An antibody against this site on a bacterial DUF4926 domain-containing protein faced a mixed chemical problem. Aliphatic and aromatic side chains, which favor burial, lay among glutamates, which are costly to remove from water without a polar partner. All structures and outcomes described here came from computational prediction, and none was measured experimentally.

Target sequence: MIKELDTVVLIRDIREYGLASGDIGVVVYSYKNGDSYEVEFVTADGKTLAVLTLTSKEIRPMKNREILHVREIAEVI

Starting antibody Fv: VH: QVQLVQSGAEVKKPGASVKVSCKAFGYTFTDYDIHWVRQAPGQGLEWVGWIRPDSGSTNYAQKFQGRVTMTRDTSISTAYMELSRLRSDDTAVYYCARAELTDRRMDIWGQGTMVTVSS VL: DIQMTQSPSSVSASVGDRVTIACRASESVLARVNWYQQRPGKAPQLLIYAASFLGSGVPSRFSGSGSGTDFTLTINSLQPEDFATYYCQQNYPGPGTFGGGTKLEIK

Backbone model:
């Protein structure tokens, strides 16, 4: 079950925020009904890219045997 | 096109209840939340709450907790807001608006429903 | 509930002016602030979402910035249709609250 401070993985793109499937976020708030979360996505320099309200339709828990992977975001013009 | 159409104006006495409807057209009703926002005459916007039509889940502003009930009928793409134990300071225009789930932007608004509460 | 303090409550300006409107949250709302425009007698319309993204069809003379507790809406080169009331709204972590509004009037 996903809970606050968990690391989660996007399972679909969220293109208008420059986010892709496989991107990693952190749960910063878990709603009481247990099916939605506020998820923060940050770049390596600590800048918040987005905070989005997501459900199990958009995120999954990180798996125990997964190796972390990096993706460089596109430059915003 | 994409729009929200609300029920007509209501005149109520203190202590009564009012139920406002908000019918969605031109989009998949269950893909977006419905927010309710009111505006007293000459005043600013006040958030009342939201309903998620897919699940029926609701979230209400603290001020309205215990007096407001939000429901929906997905078969007719319609959301409802019922406000009970009305007082004169509930006199306002009540708007429904659809909102994106991910960032809660309210991009489509109904025309508003005037509710007047007078003795 | 998080309180949103909006300033100024009104501003007089001329067509072509640059106007900045401020909004302050009582605690951090990260970047989850939306801005709405309301013309007299009309429903509000989305202007800015997530602090800085333009709503659909919104002219580029509008911009938003801020994170945490301090947010601004800027209108560059005011047009006649921009004379309206502007509201900020926070929506993190849940219940939305609006600022008190800023009425932009013709000078």
């Amino acid at each position: 079950m996903i809970k606050e401070l968990d690391t989660v993985v996007l399972i679909r793109d969220i293109r208008e925020y420059g986010l892709a499937s496989g991107d990693i976020g952190v749960v910063v708030y878990s709603y009481k009904n247990g099916d939605s979360y506020e998820v923060e996505f940050v770049t390596a320099d600590g800048k918040t890219l987005a905070v989005l309200t997501l459900t199990s339709k958009e995120i999954r828990p990180m798996k125990n045997r997964e190796i972390l992977h990096v993706r460089e975001i596109a430059e915003v013009i | 096109q994409v729009q929200l159409v609300q029920s007509g104006a209501e005149v109520k006495k203190p202590g009564a209840s009012v139920k406002v409807s908000c019918k969605a057209f031109g989009y998949t009703f269950t893909d977006y939340d419905i927010h309710w926002v009111r505006q007293a005459p000459g005043q600013g916007l006040e958030w009342v709450g939201w309903i998620r039509p897919d699940s029926g889940s609701t979230n209400y502003a603290q001020k309205f907790q215990g007096r407001v009930t939000m429901t929906r009928d997905t078969s007719i793409s319609t959301a409802y807001m019922e406000l009970s134990r009305l007082r004169s300071d509930d006199t306002a225009v009540y708007y429904c608006a659809r909102a994106e789930l991910t960032d809660r932007r309210m991009d489509i608004w109904g025309q508003g429903t005037m509710v007047t509460v007078s003795s | 509930d998080i309180q949103m303090t909006q300033s100024p409550s009104s501003v007089s300006a001329s067509v072509g002016d640059r106007v900045t409107i401020a909004c302050r949250a009582s605690e951090s709302v990260l970047a989850r602030v939306n801005w709405y425009q309301q013309r007299p007698g009309k429903a509000p319309q989305l202007l800015i979402y997530a602090a800085s993204f333009l709503g659909s069809g919104v002219p580029s003379r509008f911009s938003g910035s801020g994170s945490g507790t301090d947010f601004t809406l800027t209108i560059n080169s005011l047009q006649p249709e921009d004379f309206a009331t502007y509201y900020c709204q926070q929506n993190y972590p849940g219940p939305g609250t609006f600022g008190g509004g800023t009425k932009l009037e013709i000078k």

Residues were numbered sequentially along each chain, without an antibody numbering scheme. Binder residues are marked heavy or light, and all others belong to the target. Each variant was made from, and compared with, the best design so far, termed the baseline.

## Heavy Thr102Asn/light Arg32Phe

The heavy Thr102Asn/light Arg32Phe variant was predicted to leave the antibody less able to bind. Heavy Thr102, in CDR-H3, had rested against Leu52 and shared a backbone hydrogen bond with Thr53. Light Arg32, in CDR-L1, had formed a salt bridge with Glu38 and hydrogen bonds with Thr53 and the Val51 backbone. Phenylalanine could supply none of these polar bonds, a plausible cost, but the variant could not be placed reliably and neither mutation was isolated.

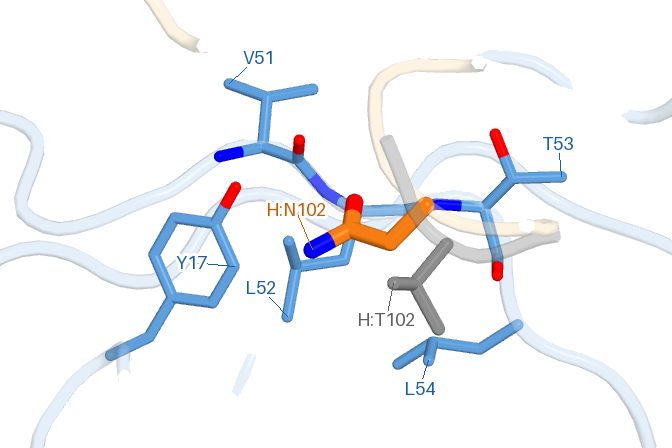
Heavy Thr102Asn is overlaid on the baseline pose, with the old side chain gray, the new one orange, and target Tyr17 and Val51 to Leu54 blue. In every panel, a dashed line is a polar contact in that particular model; the discussion ignores those that don't recur across predictions.

## Light Tyr92Phe/Pro93Lys

Light Tyr92Phe/Pro93Lys, in CDR-L3, was expected to raise affinity. The phenylalanine kept the packing against Val28, Glu38 and Val51, and the lysine lay against Tyr29 as proline had. Backbone hydrogen bonding to Tyr31 passed from light position 93 to light Phe92 and light Gly94, suggesting that the loop had settled differently. Elsewhere, light Tyr49 bonded to Glu16 and heavy Thr102 reached Leu54, while heavy Asp54 lost its salt bridge with Lys57. Both mutations entered the baseline.

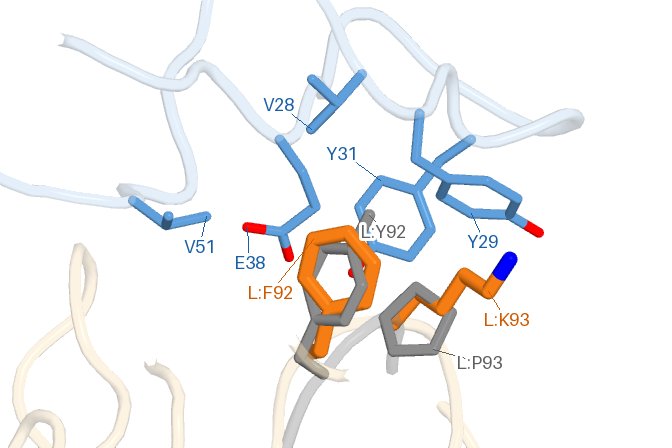
Light Tyr92Phe/Pro93Lys is shown with target Val28, Tyr29, Tyr31, Glu38 and Val51.

## Heavy Thr102Leu/light Phe92Tyr

Calculations indicated that heavy Thr102Leu/light Phe92Tyr was roughly neutral toward complex formation. Leucine retained the backbone bond to Thr53 but exchanged Leu52 and Leu54 for Ile14. The restored tyrosine lost contact with Glu38, the light-chain backbone bonds to Tyr31 disappeared, and heavy Asp54 regained Lys57. Gains and losses may have cancelled, and the baseline stood.

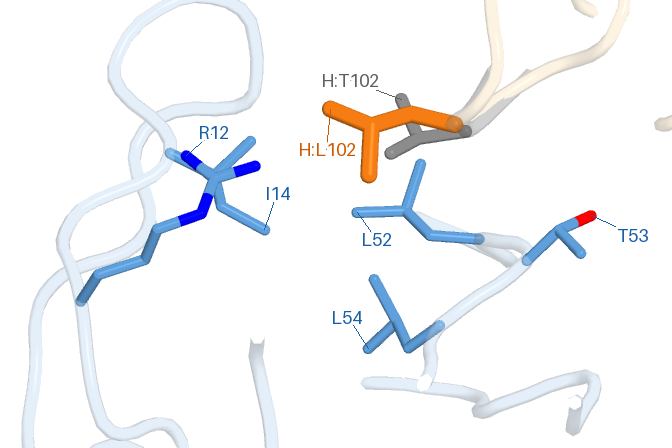
Heavy Thr102Leu is shown with target Ile14, Leu52, Thr53 and Leu54.

## Light Arg32Gly/Lys93Ala

What light Arg32Gly/Lys93Ala did was to lower predicted affinity sharply. No dependable model of the complex emerged. Glycine removed the side chain that had linked Glu38, Val51 and Thr53, while alanine shortened the one lying against Tyr29, so either loss could have contributed.

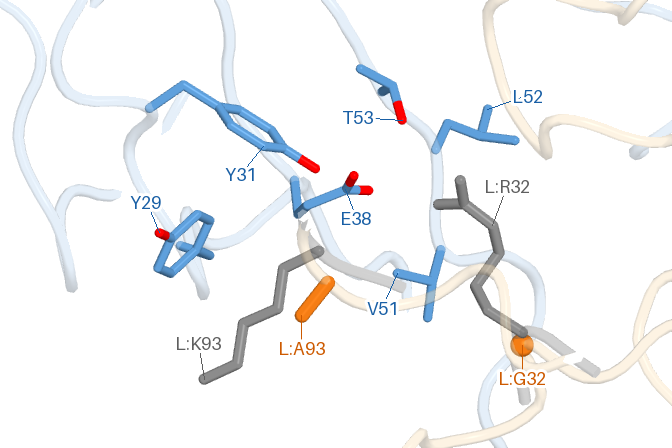
Light Arg32Gly/Lys93Ala is overlaid on the baseline pose near target Tyr29, Glu38, Val51 and Thr53.

## Heavy Asp103Phe

The computed effect of heavy Asp103Phe on binding, judged against the baseline, was a large reduction. This CDR-H3 aspartate had hydrogen-bonded to Tyr17 and packed against it, despite the nearby negative charge of Glu16. Relieving that repulsion apparently did not repay the lost bond or added bulk, although the variant's binding geometry was too uncertain to confirm this.

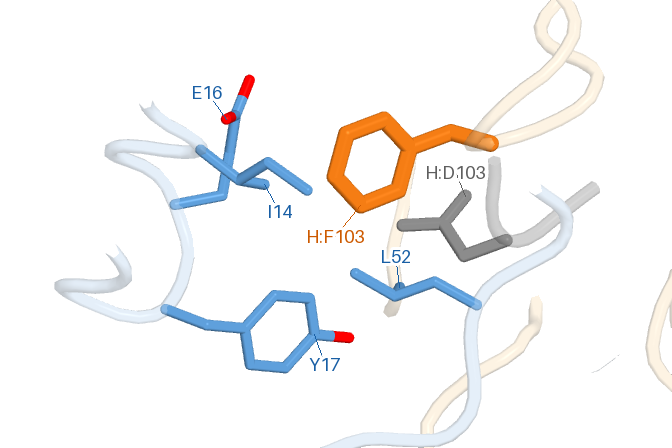
Heavy Asp103Phe is shown with target Ile14, Glu16, Tyr17 and Leu52.

## Light Lys93Leu

The light Lys93Leu variant was predicted to bind less well. Leucine lay against Tyr29 just as lysine had, and light Tyr49 gained packing with Tyr17, so the contacts did not explain the decline. A positive charge may simply have suited this acidic surface better.

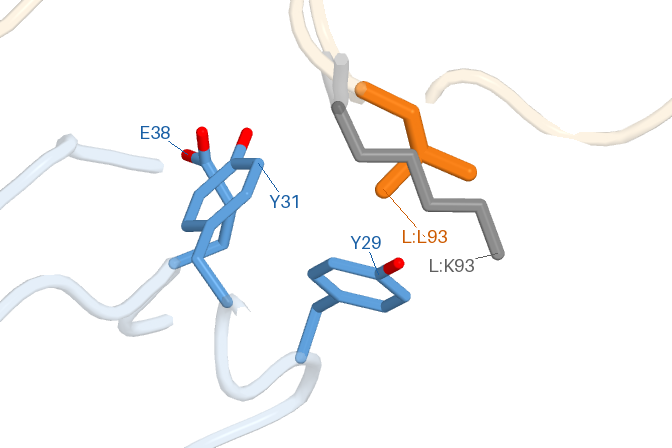
Light Lys93Leu is shown with target Tyr29, Tyr31 and Glu38.

## Heavy Asp103Tyr

Heavy Asp103Tyr was expected to lower affinity. The tyrosine packed against Glu16, Tyr17 and Leu52 and hydrogen-bonded to Glu16, while heavy Arg52 and heavy Ser55 found new bonds around Asp35. However, the hydrogen bond to Tyr17 was lost, along with the salt bridge from heavy Arg105 to Glu16 and the contact of heavy Thr102 with Leu54. The displaced interactions seemed to matter more than those acquired.

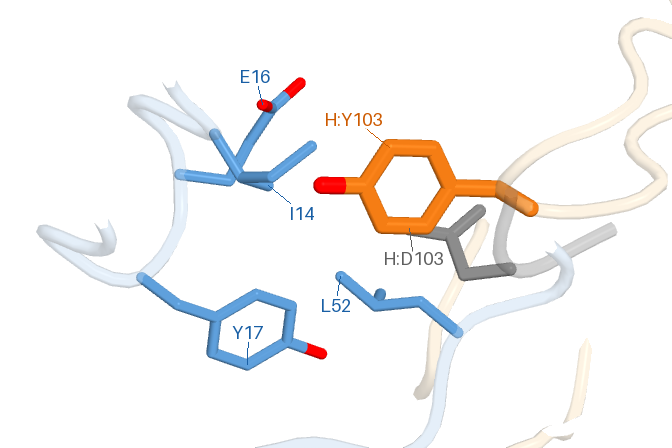
Heavy Asp103Tyr is shown with target Ile14, Glu16, Tyr17 and Leu52.

## Heavy Arg104Lys

Calculations indicated that heavy Arg104Lys made little difference to complex formation. Lysine reproduced the hydrogen bond to Tyr31 and the salt bridge with Glu38, suggesting that either cation could serve in this part of CDR-H3. Added packing against Thr53 and a renewed bridge from heavy Asp54 to Lys57 brought no clear benefit, and arginine was retained.

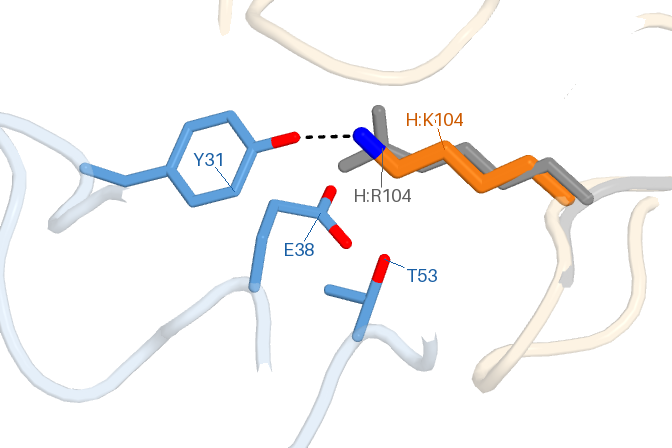
Heavy Arg104Lys is shown with target Tyr31, Glu38 and Thr53.

## Heavy Thr102Leu/light Phe53Arg

Together, heavy Thr102Leu/light Phe53Arg raised predicted affinity. Leucine packed against Ile14 and Glu58 instead of Leu52 and Leu54, keeping the backbone bond to Thr53. In CDR-L2, arginine preserved the phenylalanine's contact with Tyr17 and added a hydrogen bond to the Glu16 backbone. Its long, positively charged side chain plausibly suited an aromatic ring beside an acid, though its share of the gain was not isolated. Both mutations were carried forward.

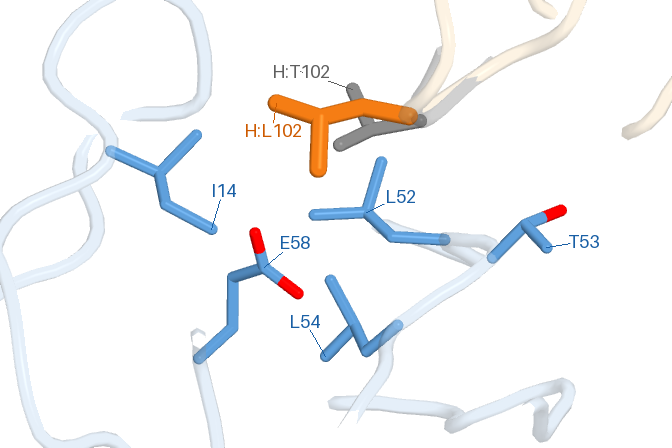
Heavy Thr102Leu is shown with target Ile14, Leu52, Thr53, Leu54 and Glu58.

## Light Ala31Ile

The modelled effect of light Ala31Ile on binding was an improvement. Alanine at this CDR-L1 position had only grazed Val51, whereas isoleucine lay across Thr48, Ala50 and Val51. The larger, branched side chain probably buried a mostly nonpolar patch that a methyl group could not cover. This variant became the baseline.

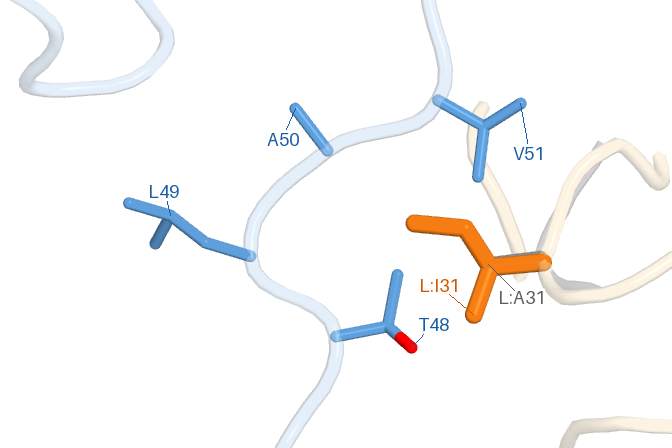
Light Ala31Ile is shown with target Thr48, Leu49, Ala50 and Val51.

## Heavy Asp54Glu

The heavy Asp54Glu variant was predicted to bind about as well as the baseline. The longer acid turned a marginal CDR-H2 contact with Lys57 into a salt bridge. Such a pair may gain little more than it pays in lost hydration, and the mutation was not kept.

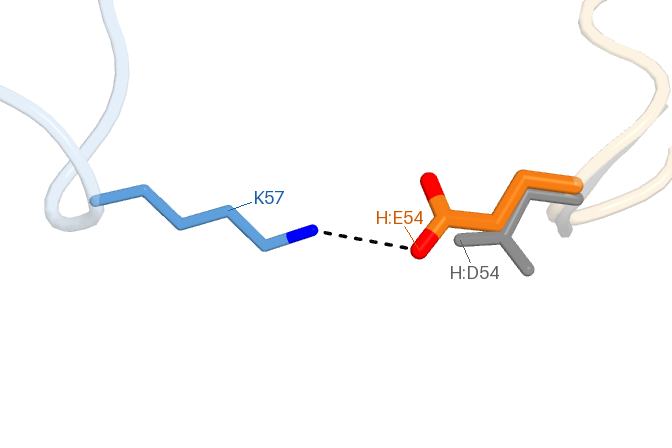
Heavy Asp54Glu is shown with target Lys57.

## Heavy Asp103Ser/light Leu30Tyr

Heavy Asp103Ser/light Leu30Tyr was expected to weaken binding. Serine gave up the hydrogen bond to Tyr17 and scarcely reached its ring. The tyrosine kept leucine's contact with Val51 and extended to Val28 and Glu40, but neighboring light Ile31 lost Val51. Either loss might have outweighed the gains, which included further packing by heavy Leu102 and a restored bridge from heavy Arg104 to Glu38.

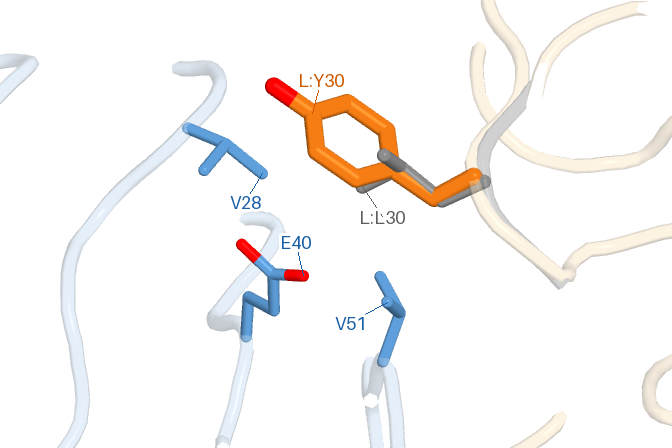
Light Leu30Tyr is shown with target Val28, Glu40 and Val51.

## Heavy Ala99Gly/Met106Leu

In the calculations, heavy Ala99Gly/Met106Leu was essentially neutral toward complex formation. Neither CDR-H3 position made a persistent target contact before or after mutation, which was consistent with this tolerance. The baseline was unchanged.

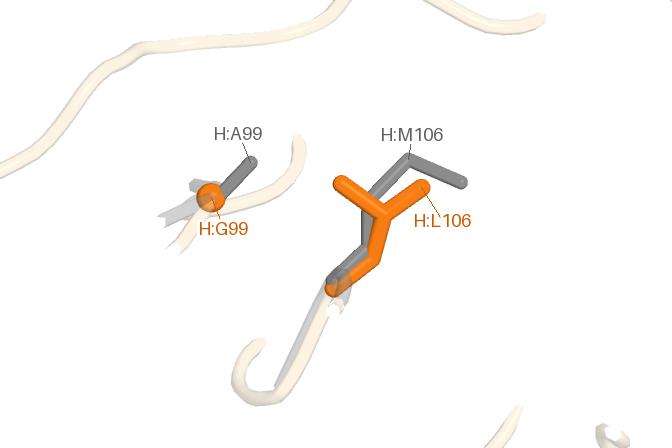
Heavy Ala99Gly/Met106Leu is shown with no target residue near enough to draw.

## Heavy Arg105His/light Arg53Phe

Introducing heavy Arg105His/light Arg53Phe greatly lowered predicted affinity. The heavy arginine had formed a salt bridge with Glu16, and the light arginine had engaged Tyr17 and the Glu16 backbone; neither replacement held a steady contact. Light Tyr49 also lost its bond to Glu16. Disengagement from this helix was the likely cost, although heavy Asp103 no longer sat near the charge of Glu16 and heavy Arg104 regained Glu38.

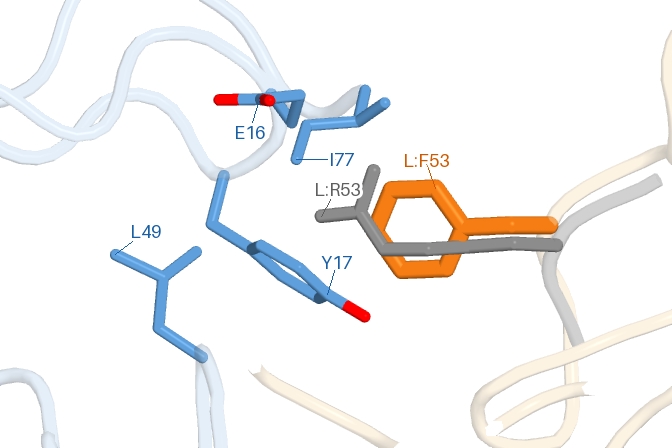
Light Arg53Phe is shown with target Glu16, Tyr17, Leu49 and Ile77.

## Light Ile31Asp/Phe92Lys

Against the baseline, the computed effect of light Ile31Asp/Phe92Lys was a large reduction in binding. Aspartate merely brushed the patch that isoleucine had covered. Lysine kept Val28 but lost the phenylalanine's contacts with Tyr31, Glu38 and Val51. Charged groups appeared to be poor substitutes for this nonpolar packing, and new heavy-chain contacts with Tyr31 and Lys57 did not compensate.

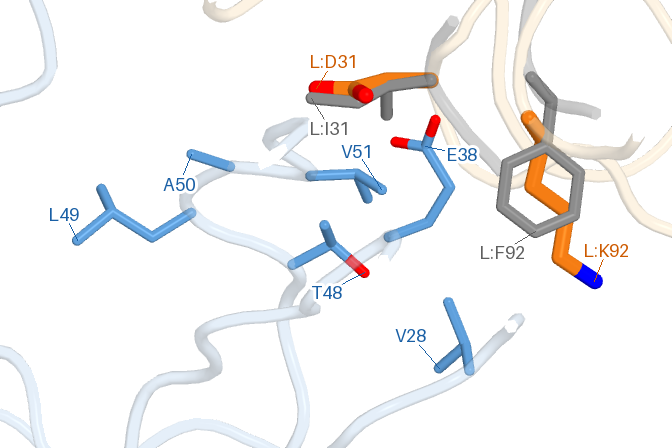
Light Ile31Asp/Phe92Lys is shown with target Val28, Glu38 and Thr48 to Val51.

## Light Arg32His/Lys93Val

The light Arg32His/Lys93Val variant was predicted to leave the antibody far less able to bind. Histidine touched and hydrogen-bonded to Glu38 but lost the salt bridge and the bonds to Val51 and Thr53, probably because it is shorter and largely uncharged. Valine still lay against Tyr29, although removal of the lysine could also have contributed.

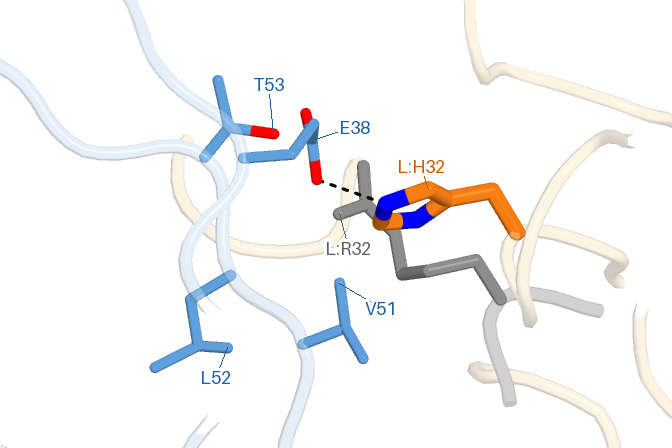
Light Arg32His is shown with target Glu38, Val51, Leu52 and Thr53.

## The resulting design and the demands of the site

The best design combined heavy Thr102Leu with light Ala31Ile/Phe53Arg/Tyr92Phe/Pro93Lys. Its interface was modelled with confidence, and its predicted binding was far better than that of the starting antibody.

Final sequence: VH: QVQLVQSGAEVKKPGASVKVSCKAFGYTFTDYDIHWVRQAPGQGLEWVGWIRPDSGSTNYAQKFQGRVTMTRDTSISTAYMELSRLRSDDTAVYYCARAELLDRRMDIWGQGTMVTVSS VL: DIQMTQSPSSVSASVGDRVTIACRASESVLIRVNWYQQRPGKAPQLLIYAASRLGSGVPSRFSGSGSGTDFTLTINSLQPEDFATYYCQQNFKGPGTFGGGTKLEIK

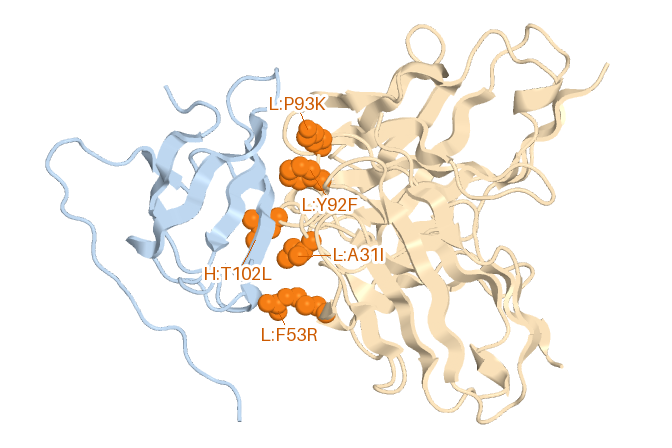
The final complex is shown with the target pale blue, the binder pale orange and the mutated side chains as orange spheres.

The predictions favored positive side chains around the target's glutamates: light Arg32 at Glu38, and heavy Arg105 and light Arg53 at Glu16. Lysine was preferred at light 93, while either arginine or lysine served at heavy 104. Around Val51 they favored nonpolar packing by light Ile31 and light Phe92. Heavy Leu102 supplied packing and a backbone bond to Thr53, and aspartate was preferred at heavy 103, where it bonded to Tyr17 despite a neighboring acid.

The predictions argued against aromatic residues at heavy 103 and leucine at light 93. On the evidence of paired mutations only, they also disfavored replacing light Arg32, removing the two arginines at Glu16, and placing charges at light 31 and 92. Extra contacts, such as the salt bridge to Lys57, appeared to count for less than preserving the polar networks and covering the nonpolar surface beside them.